Substitutions in a nanobody against a bacterial nucleotidyltransferase domain protein

The starting design is a 122-residue nanobody that sits with all three of its binding loops, the CDRs, against its target, a bacterial nucleotidyltransferase domain protein. All structures and outcomes here are computed, not measured.

Target sequence: MAEQISERLIEELKEVVTEFLRDYDVKVILFGSRARKDHHTGSDIDIGLIPYSVLDQSIITLLREKVEQLNIPYKVEIIDFSKTSKSFQKEALKEAVIWKD

Starting nanobody: QVQLVESGGGLVQAGGSLRLSCAASGRSLIYYDMGWFRQAPGKERDIVAAIYGIDDDLYYADSVKGRFTISRDNAKNTVYLQMNSLKPEDTAVYYCNAVDIVTGYVPGSGSWGQGTQVTVSS

Structure prediction before any mutation:
Amino acid sequence: MAEQISERLIEELKEVVTEFLRDYDVKVILFGSRARKDHHTGSDIDIGLIPYSVLDQSIITLLREKVEQLNIPYKVEIIDFSKTSKSFQKEALKEAVIWKD
Amino acid sequence: QVQLVESGGGLVQAGGSLRLSCAASGRSLIYYDMGWFRQAPGKERDIVAAIYGIDDDLYYADSVKGRFTISRDNAKNTVYLQMNSLKPEDTAVYYCNAVDIVTGYVPGSGSWGQGTQVTVSS
């Protein structure tokens, strides 16, 4: 029951994020424990943004506000990969599930 | 999606050097595996050198090890092939190739340039 509800909320989140970013040259991934399927019910939802061209920080701020309006009962992390280390990116990409190409 | 333009080819005497450039437009090359391939007349297109992954792991074909150096300049969005101690058997059209590392390799999915001719005379 809780696992099926969690999966439905994640699919809704995926649709909101990918539609918001549809006109930007940015790939969107799910990573972390939920991508590996080794999470607990209360685990964070880790979303990676991988910009292939410049993505204005204000767009990311608006996206975070949009996601907060969904009232998802888990912590949603939206990570701008252009601001992360190479080692972080390498580890995240090993497990990533692509939400938007 | 990413557009690639090779340059720097030409005619050179054996023992000489050339530097090939592969300039990219449309997208940053940061998230791409990059490679140089070559095709001699009547032959298949063969890998020469590559830069893989975010860590820039390097590969060289045995026939070019110690003579060729692949490098990347992310600020210029360009990949280079420094070719030293050139031999007549290096004569070929050289192609740049880019494969998106986030989506992974899919046969036929990479981007190719139009090629640049390298001719090494004896």

Numbering runs sequentially along each chain rather than by an antibody scheme. In CDR1, Arg27, Ser28, Tyr31 and Tyr32 gather around Tyr52 on a target loop. In CDR2, Ile54 lies against a target helix and Asp55 forms a salt bridge with target Lys90. In CDR3, Asp100 meets target Lys27 and Tyr52, while Val102 rests on target Lys27 and Ile50. Each design makes a substitution in the best sequence so far, called the incumbent.

Does Y31H, in CDR1, improve the modelled fit with the target?

Result: No, predicted binding worsens. The binder's Tyr31 lies against target Ile50 and Tyr52, whereas the histidine variant cannot be placed reliably. A smaller, more polar ring may cover this hydrophobic patch less well.

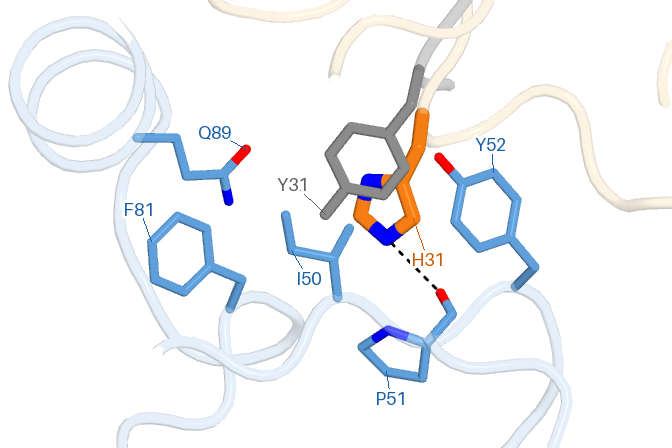
Y31H with the old side chain in gray, the new one in orange and target residues, including Ile50 and Tyr52, in blue. Here and below, any dashes link polar atoms that lie close in one sampled model; a bond that most other predictions lack is treated as absent in the text.

Does Y31T compromise predicted binding relative to the incumbent?

Result: Yes, it does. The tyrosine's packing against target Ile50 and Tyr52 gives way to an uncertain pose. Threonine is short and branched, and probably cannot span the surface that the ring covers.

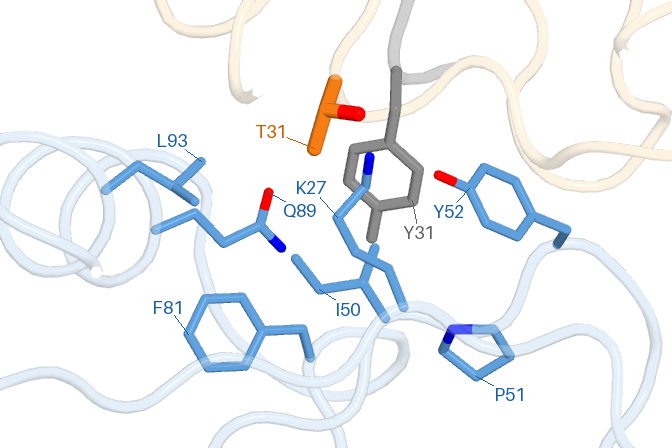
Y31T near target Ile50, Pro51, Tyr52 and Phe81.

Would S28T, also in CDR1, be expected to bind better or worse than the incumbent?

Result: Better, and this design becomes the incumbent. Like serine, Thr28 makes a backbone-to-backbone hydrogen bond with target Tyr52, but it also packs against that residue. The added methyl group plausibly supplies contact without disturbing the backbone. Elsewhere, binder Ile54 gains contact with target Leu93, which may contribute.

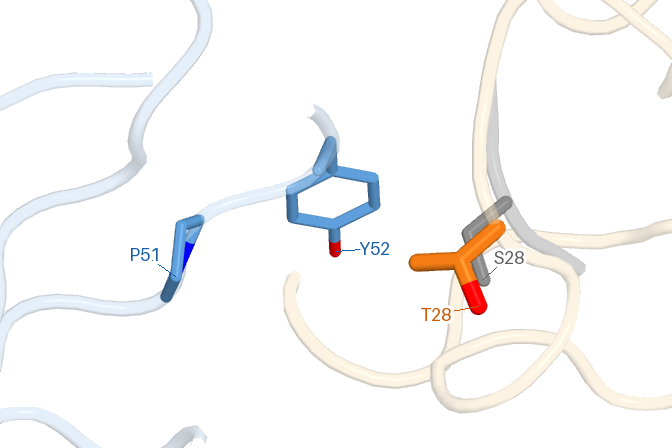
S28T beside target Pro51 and Tyr52.

Does Y32R, in CDR1, bring stronger predicted binding than the incumbent's?

Result: No, predicted binding weakens sharply. The binder's Tyr32 rests against target Tyr52, and with arginine no dependable pose emerges. A flexible, charged chain seems a poor replacement for contact between aromatic residues.

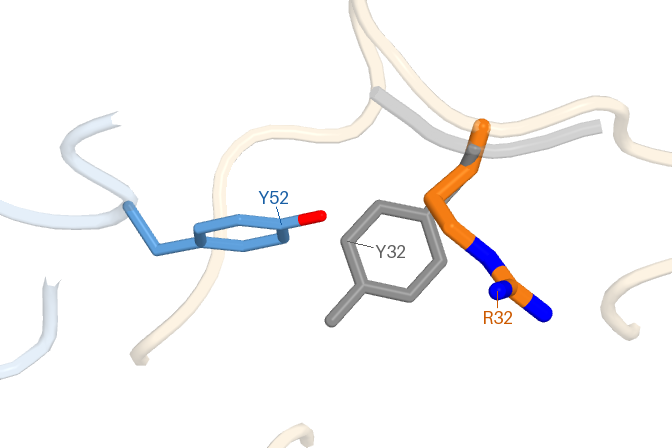
Y32R beside target Tyr52, with the variant laid onto the earlier design's pose.

Is T28G predicted to be an improvement on the incumbent?

Result: No, it is a step backward. Threonine's packing and backbone hydrogen bond with target Tyr52 dwindle to a glancing contact. Glycine has the backbone atoms for that bond, so its loss suggests that a side chain here helps hold the loop in position.

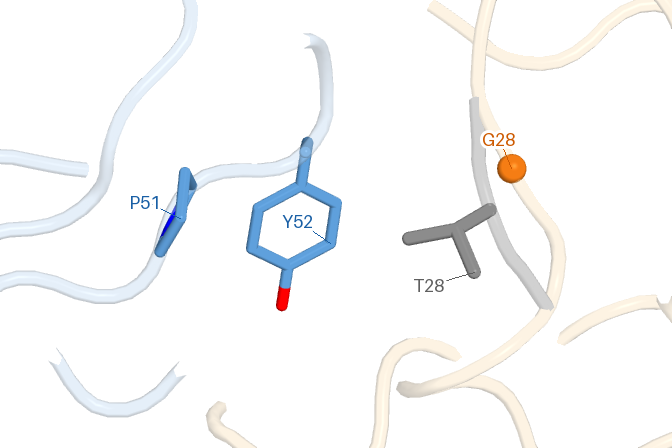
T28G beside target Pro51 and Tyr52.

Does Y31H improve the modelled fit when the nanobody already carries S28T?

Result: No, predicted binding is far worse. Tyrosine still contacts target Ile50 and Tyr52 in the incumbent, and histidine again leaves the pose unsettled. The gain at binder position 28 does not make up for this substitution.

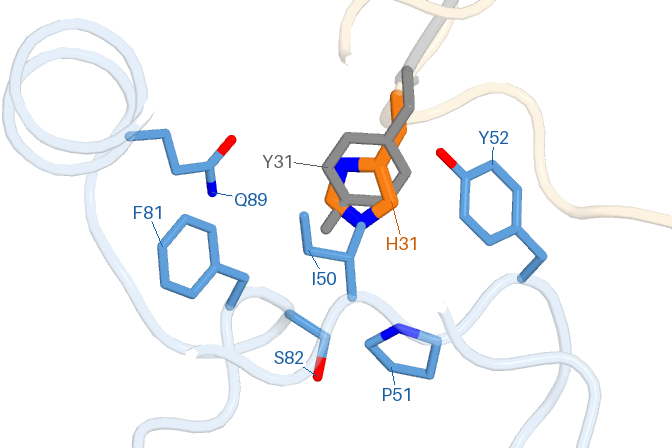
Y31H among target Ile50, Pro51, Tyr52, Phe81, Ser82 and Gln89.

Does D100P, in CDR3, compromise predicted binding?

Result: Yes, severely. The binder's Asp100 forms a salt bridge with target Lys27, and both hydrogen-bonds to and packs against target Tyr52. The proline variant has no trustworthy placement. Proline lacks the carboxylate and restricts the backbone, and either could be responsible.

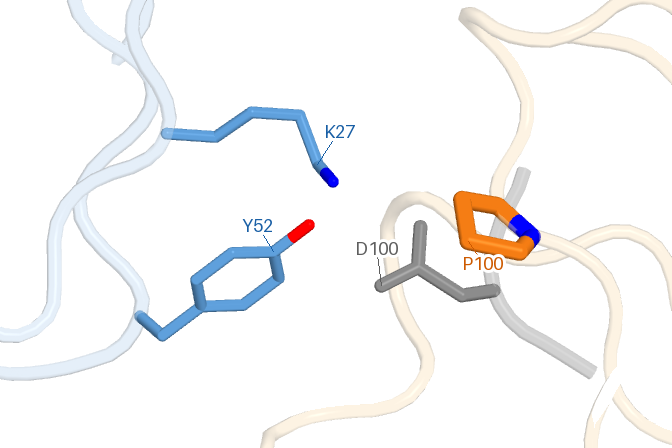
D100P with target Lys27 and Tyr52.

Would I54F, in CDR2, be expected to bind better or worse than the incumbent?

Result: Better, so the incumbent becomes S28T+I54F. Isoleucine touches Lys86 and Leu93 on the target helix, while phenylalanine lies across Gln89, Lys90 and Leu93. A broad ring probably suits this surface, since glutamine and lysine offer nonpolar stems beneath their polar tips. The gain comes even though binder Asp55 stops packing against target Lys90.

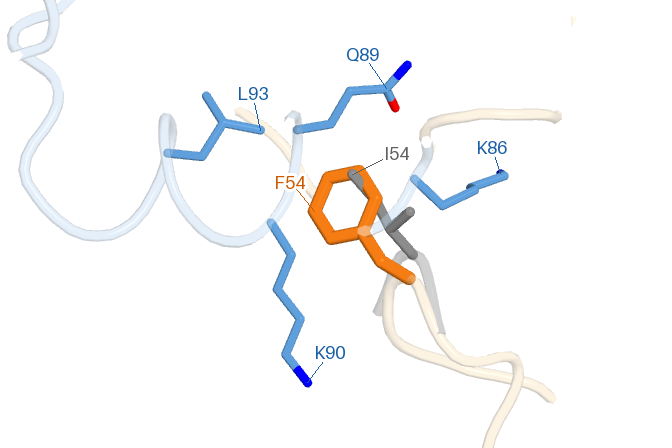
I54F with target Lys86, Gln89, Lys90 and Leu93.

Does Y32D lead to stronger computed binding than the incumbent's?

Result: No, computed binding is much weaker. Tyrosine's contact with target Tyr52 is replaced by no clear arrangement. With both a positive and a negative residue faring badly here, loss of the ring is a likelier cause than the sign of the charge.

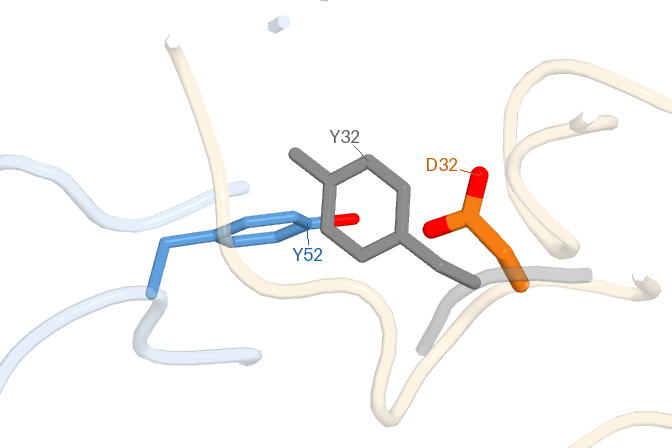
Y32D beside target Tyr52.

Is Y31W predicted to improve on the incumbent?

Result: Yes, by a wide margin, and the incumbent becomes S28T+Y31W+I54F. Tryptophan keeps tyrosine's contacts with target Ile50 and Tyr52 and extends them to Pro51, Phe81, Ser82 and Gln89. It also hydrogen-bonds to the backbone of target Pro51, presumably through its ring NH. The larger ring system appears to fill a site where strand, loop and helix meet, which tyrosine only partly covers.

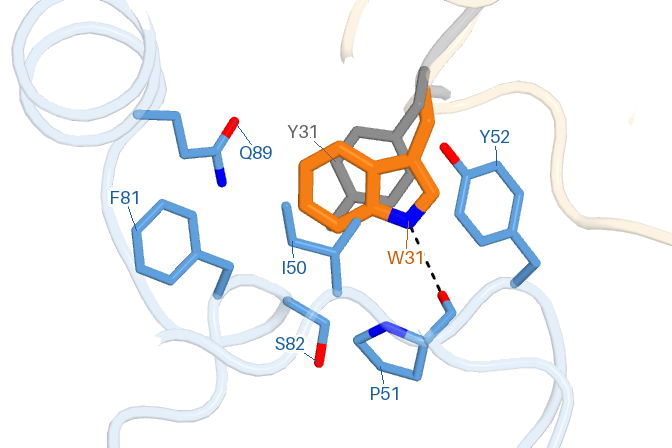
Y31W among target Ile50, Pro51, Tyr52, Phe81, Ser82 and Gln89.

Does T28R compromise predicted binding relative to the incumbent?

Result: Yes, greatly. Arginine keeps the backbone hydrogen bond with target Tyr52 and adds a bond to the backbone of target Pro51, but loses threonine's packing against Tyr52. These contacts do not readily explain so large a drop. Confining a long, charged side chain may cost more than the new bond returns.

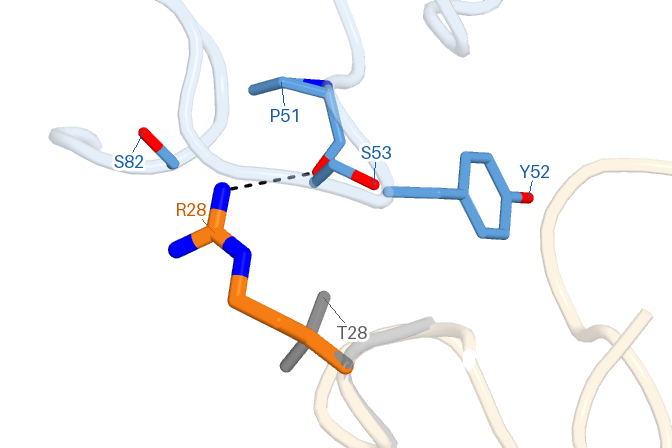
T28R near target Pro51, Tyr52, Ser53 and Ser82.

Would W31L be expected to bind better or worse than the incumbent?

Result: Far worse. Tryptophan reaches from target Ile50 across to Phe81 and Gln89, while the leucine variant finds no convincing pose. Hydrophobicity alone seems insufficient, as leucine offers neither a wide, flat face nor a side-chain donor for the backbone of target Pro51.

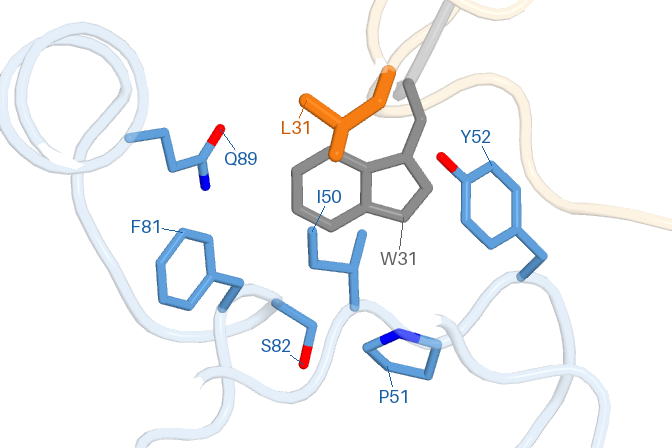
W31L among target Ile50, Pro51, Tyr52, Phe81, Ser82 and Gln89.

Does D100E bring stronger predicted binding than the incumbent's?

Result: No, predicted binding weakens. Glutamate retains aspartate's salt bridge with target Lys27 and its hydrogen bond and packing with target Tyr52. Binder Arg27 is also no longer near the like charge of target Lys27, so the contacts do not explain the decline. The longer side chain may simply fit with more strain.

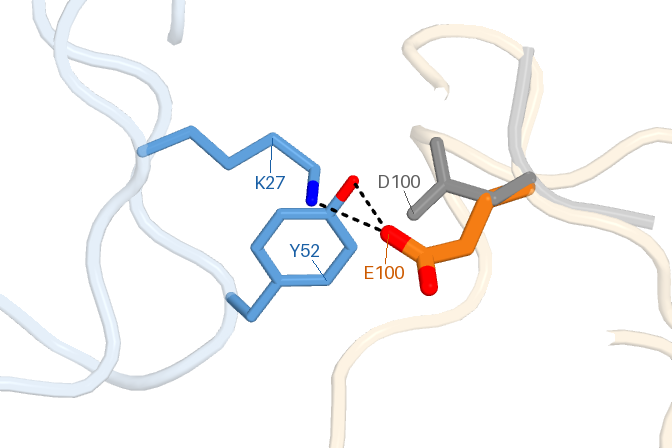
D100E with target Lys27 and Tyr52.

Is W31R predicted to be an improvement on the incumbent?

Result: No, it is a long step backward. Tryptophan's broad packing and its bond to target Pro51 give way to an unreliable pose. Arginine is large and can donate hydrogen bonds, but its charge is probably unwelcome beside nonpolar target Ile50 and Phe81.

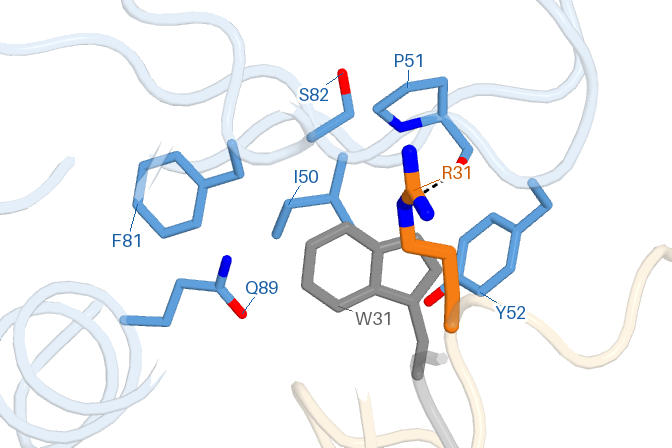
W31R among target Ile50, Pro51, Tyr52, Phe81, Ser82 and Gln89.

Does R27G, in CDR1, improve the modelled fit with the target?

Result: No, predicted binding is much worse. The binder's Arg27 forms a salt bridge with target Asp25 and leans on target Tyr52, though it sits near the positive charge of target Lys27. Glycine only grazes Tyr52. Any relief from repulsion is apparently outweighed by the lost interactions.

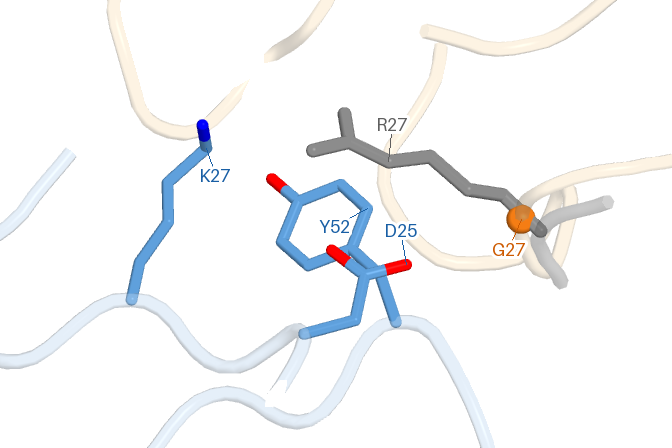
R27G with target Asp25, Lys27 and Tyr52.

Does R27N compromise predicted binding?

Result: Yes, heavily. Where arginine pairs with target Asp25 and lies against target Tyr52, asparagine makes only faint contact with either. It is polar, but probably lacks the reach and charge this position needs.

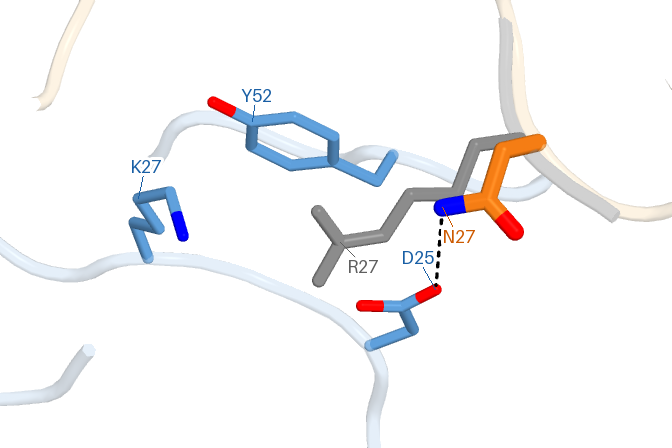
R27N with target Asp25, Lys27 and Tyr52.

Would R27I be expected to bind better or worse than the incumbent?

Result: Far worse. Arginine's salt bridge and packing disappear, and isoleucine makes no lasting contact with the target. Binder Thr28 also loses its hydrogen bond and packing with target Tyr52, and binder Trp31 stops packing against target Pro51. This suggests that the substitution unsettles the neighbouring stretch of CDR1.

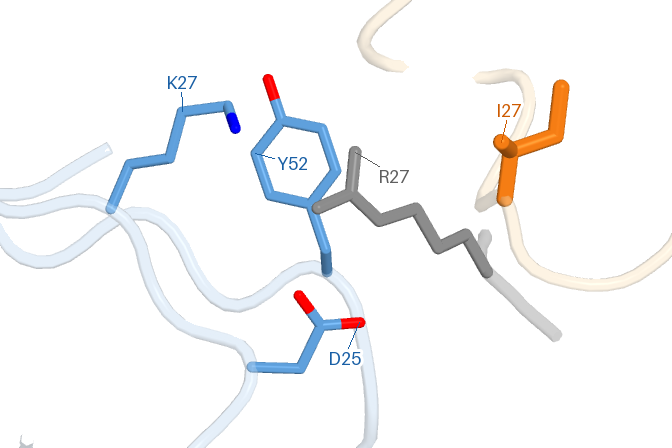
R27I with target Asp25, Lys27 and Tyr52.

The best design overall is S28T+Y31W+I54F. It is predicted to bind far better than the starting nanobody, and its interface is modelled with confidence.

Final sequence: QVQLVESGGGLVQAGGSLRLSCAASGRTLIWYDMGWFRQAPGKERDIVAAIYGFDDDLYYADSVKGRFTISRDNAKNTVYLQMNSLKPEDTAVYYCNAVDIVTGYVPGSGSWGQGTQVTVSS

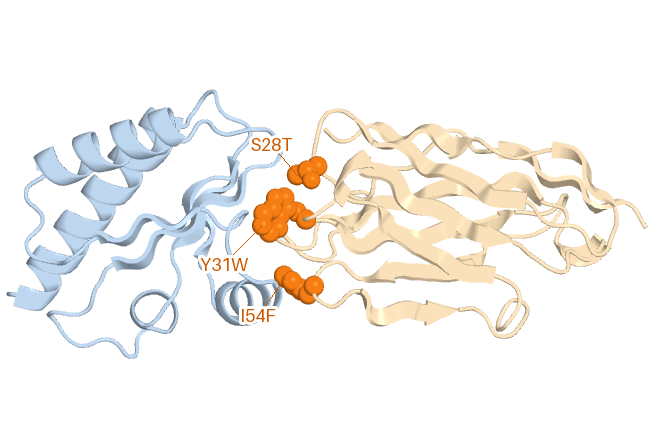
The whole final complex, with the target in pale blue, the binder in pale orange and the S28T+Y31W+I54F side chains as orange spheres.

Against this target, the predictions favor a binder that surrounds target Tyr52 and covers the nearby helix. Binder position 31 does best with tryptophan, which combines broad packing with a hydrogen bond to the target backbone. Position 32 favors its tyrosine over the charged alternatives, position 28 a compact threonine that packs while keeping the backbone bond, and position 54 a phenylalanine against the helix.

The predictions also favor charged side chains of suitable length: arginine at binder position 27 for target Asp25, and aspartate over glutamate at position 100 for target Lys27. Binder Gly53, Asp55, Val102 and Thr103 contact the target in the final model too, but their preferences are untested. The changes to avoid are smaller or charged replacements for the aromatics at 31 and 32, glycine or arginine at 28, proline at 100, and shorter, uncharged residues at 27.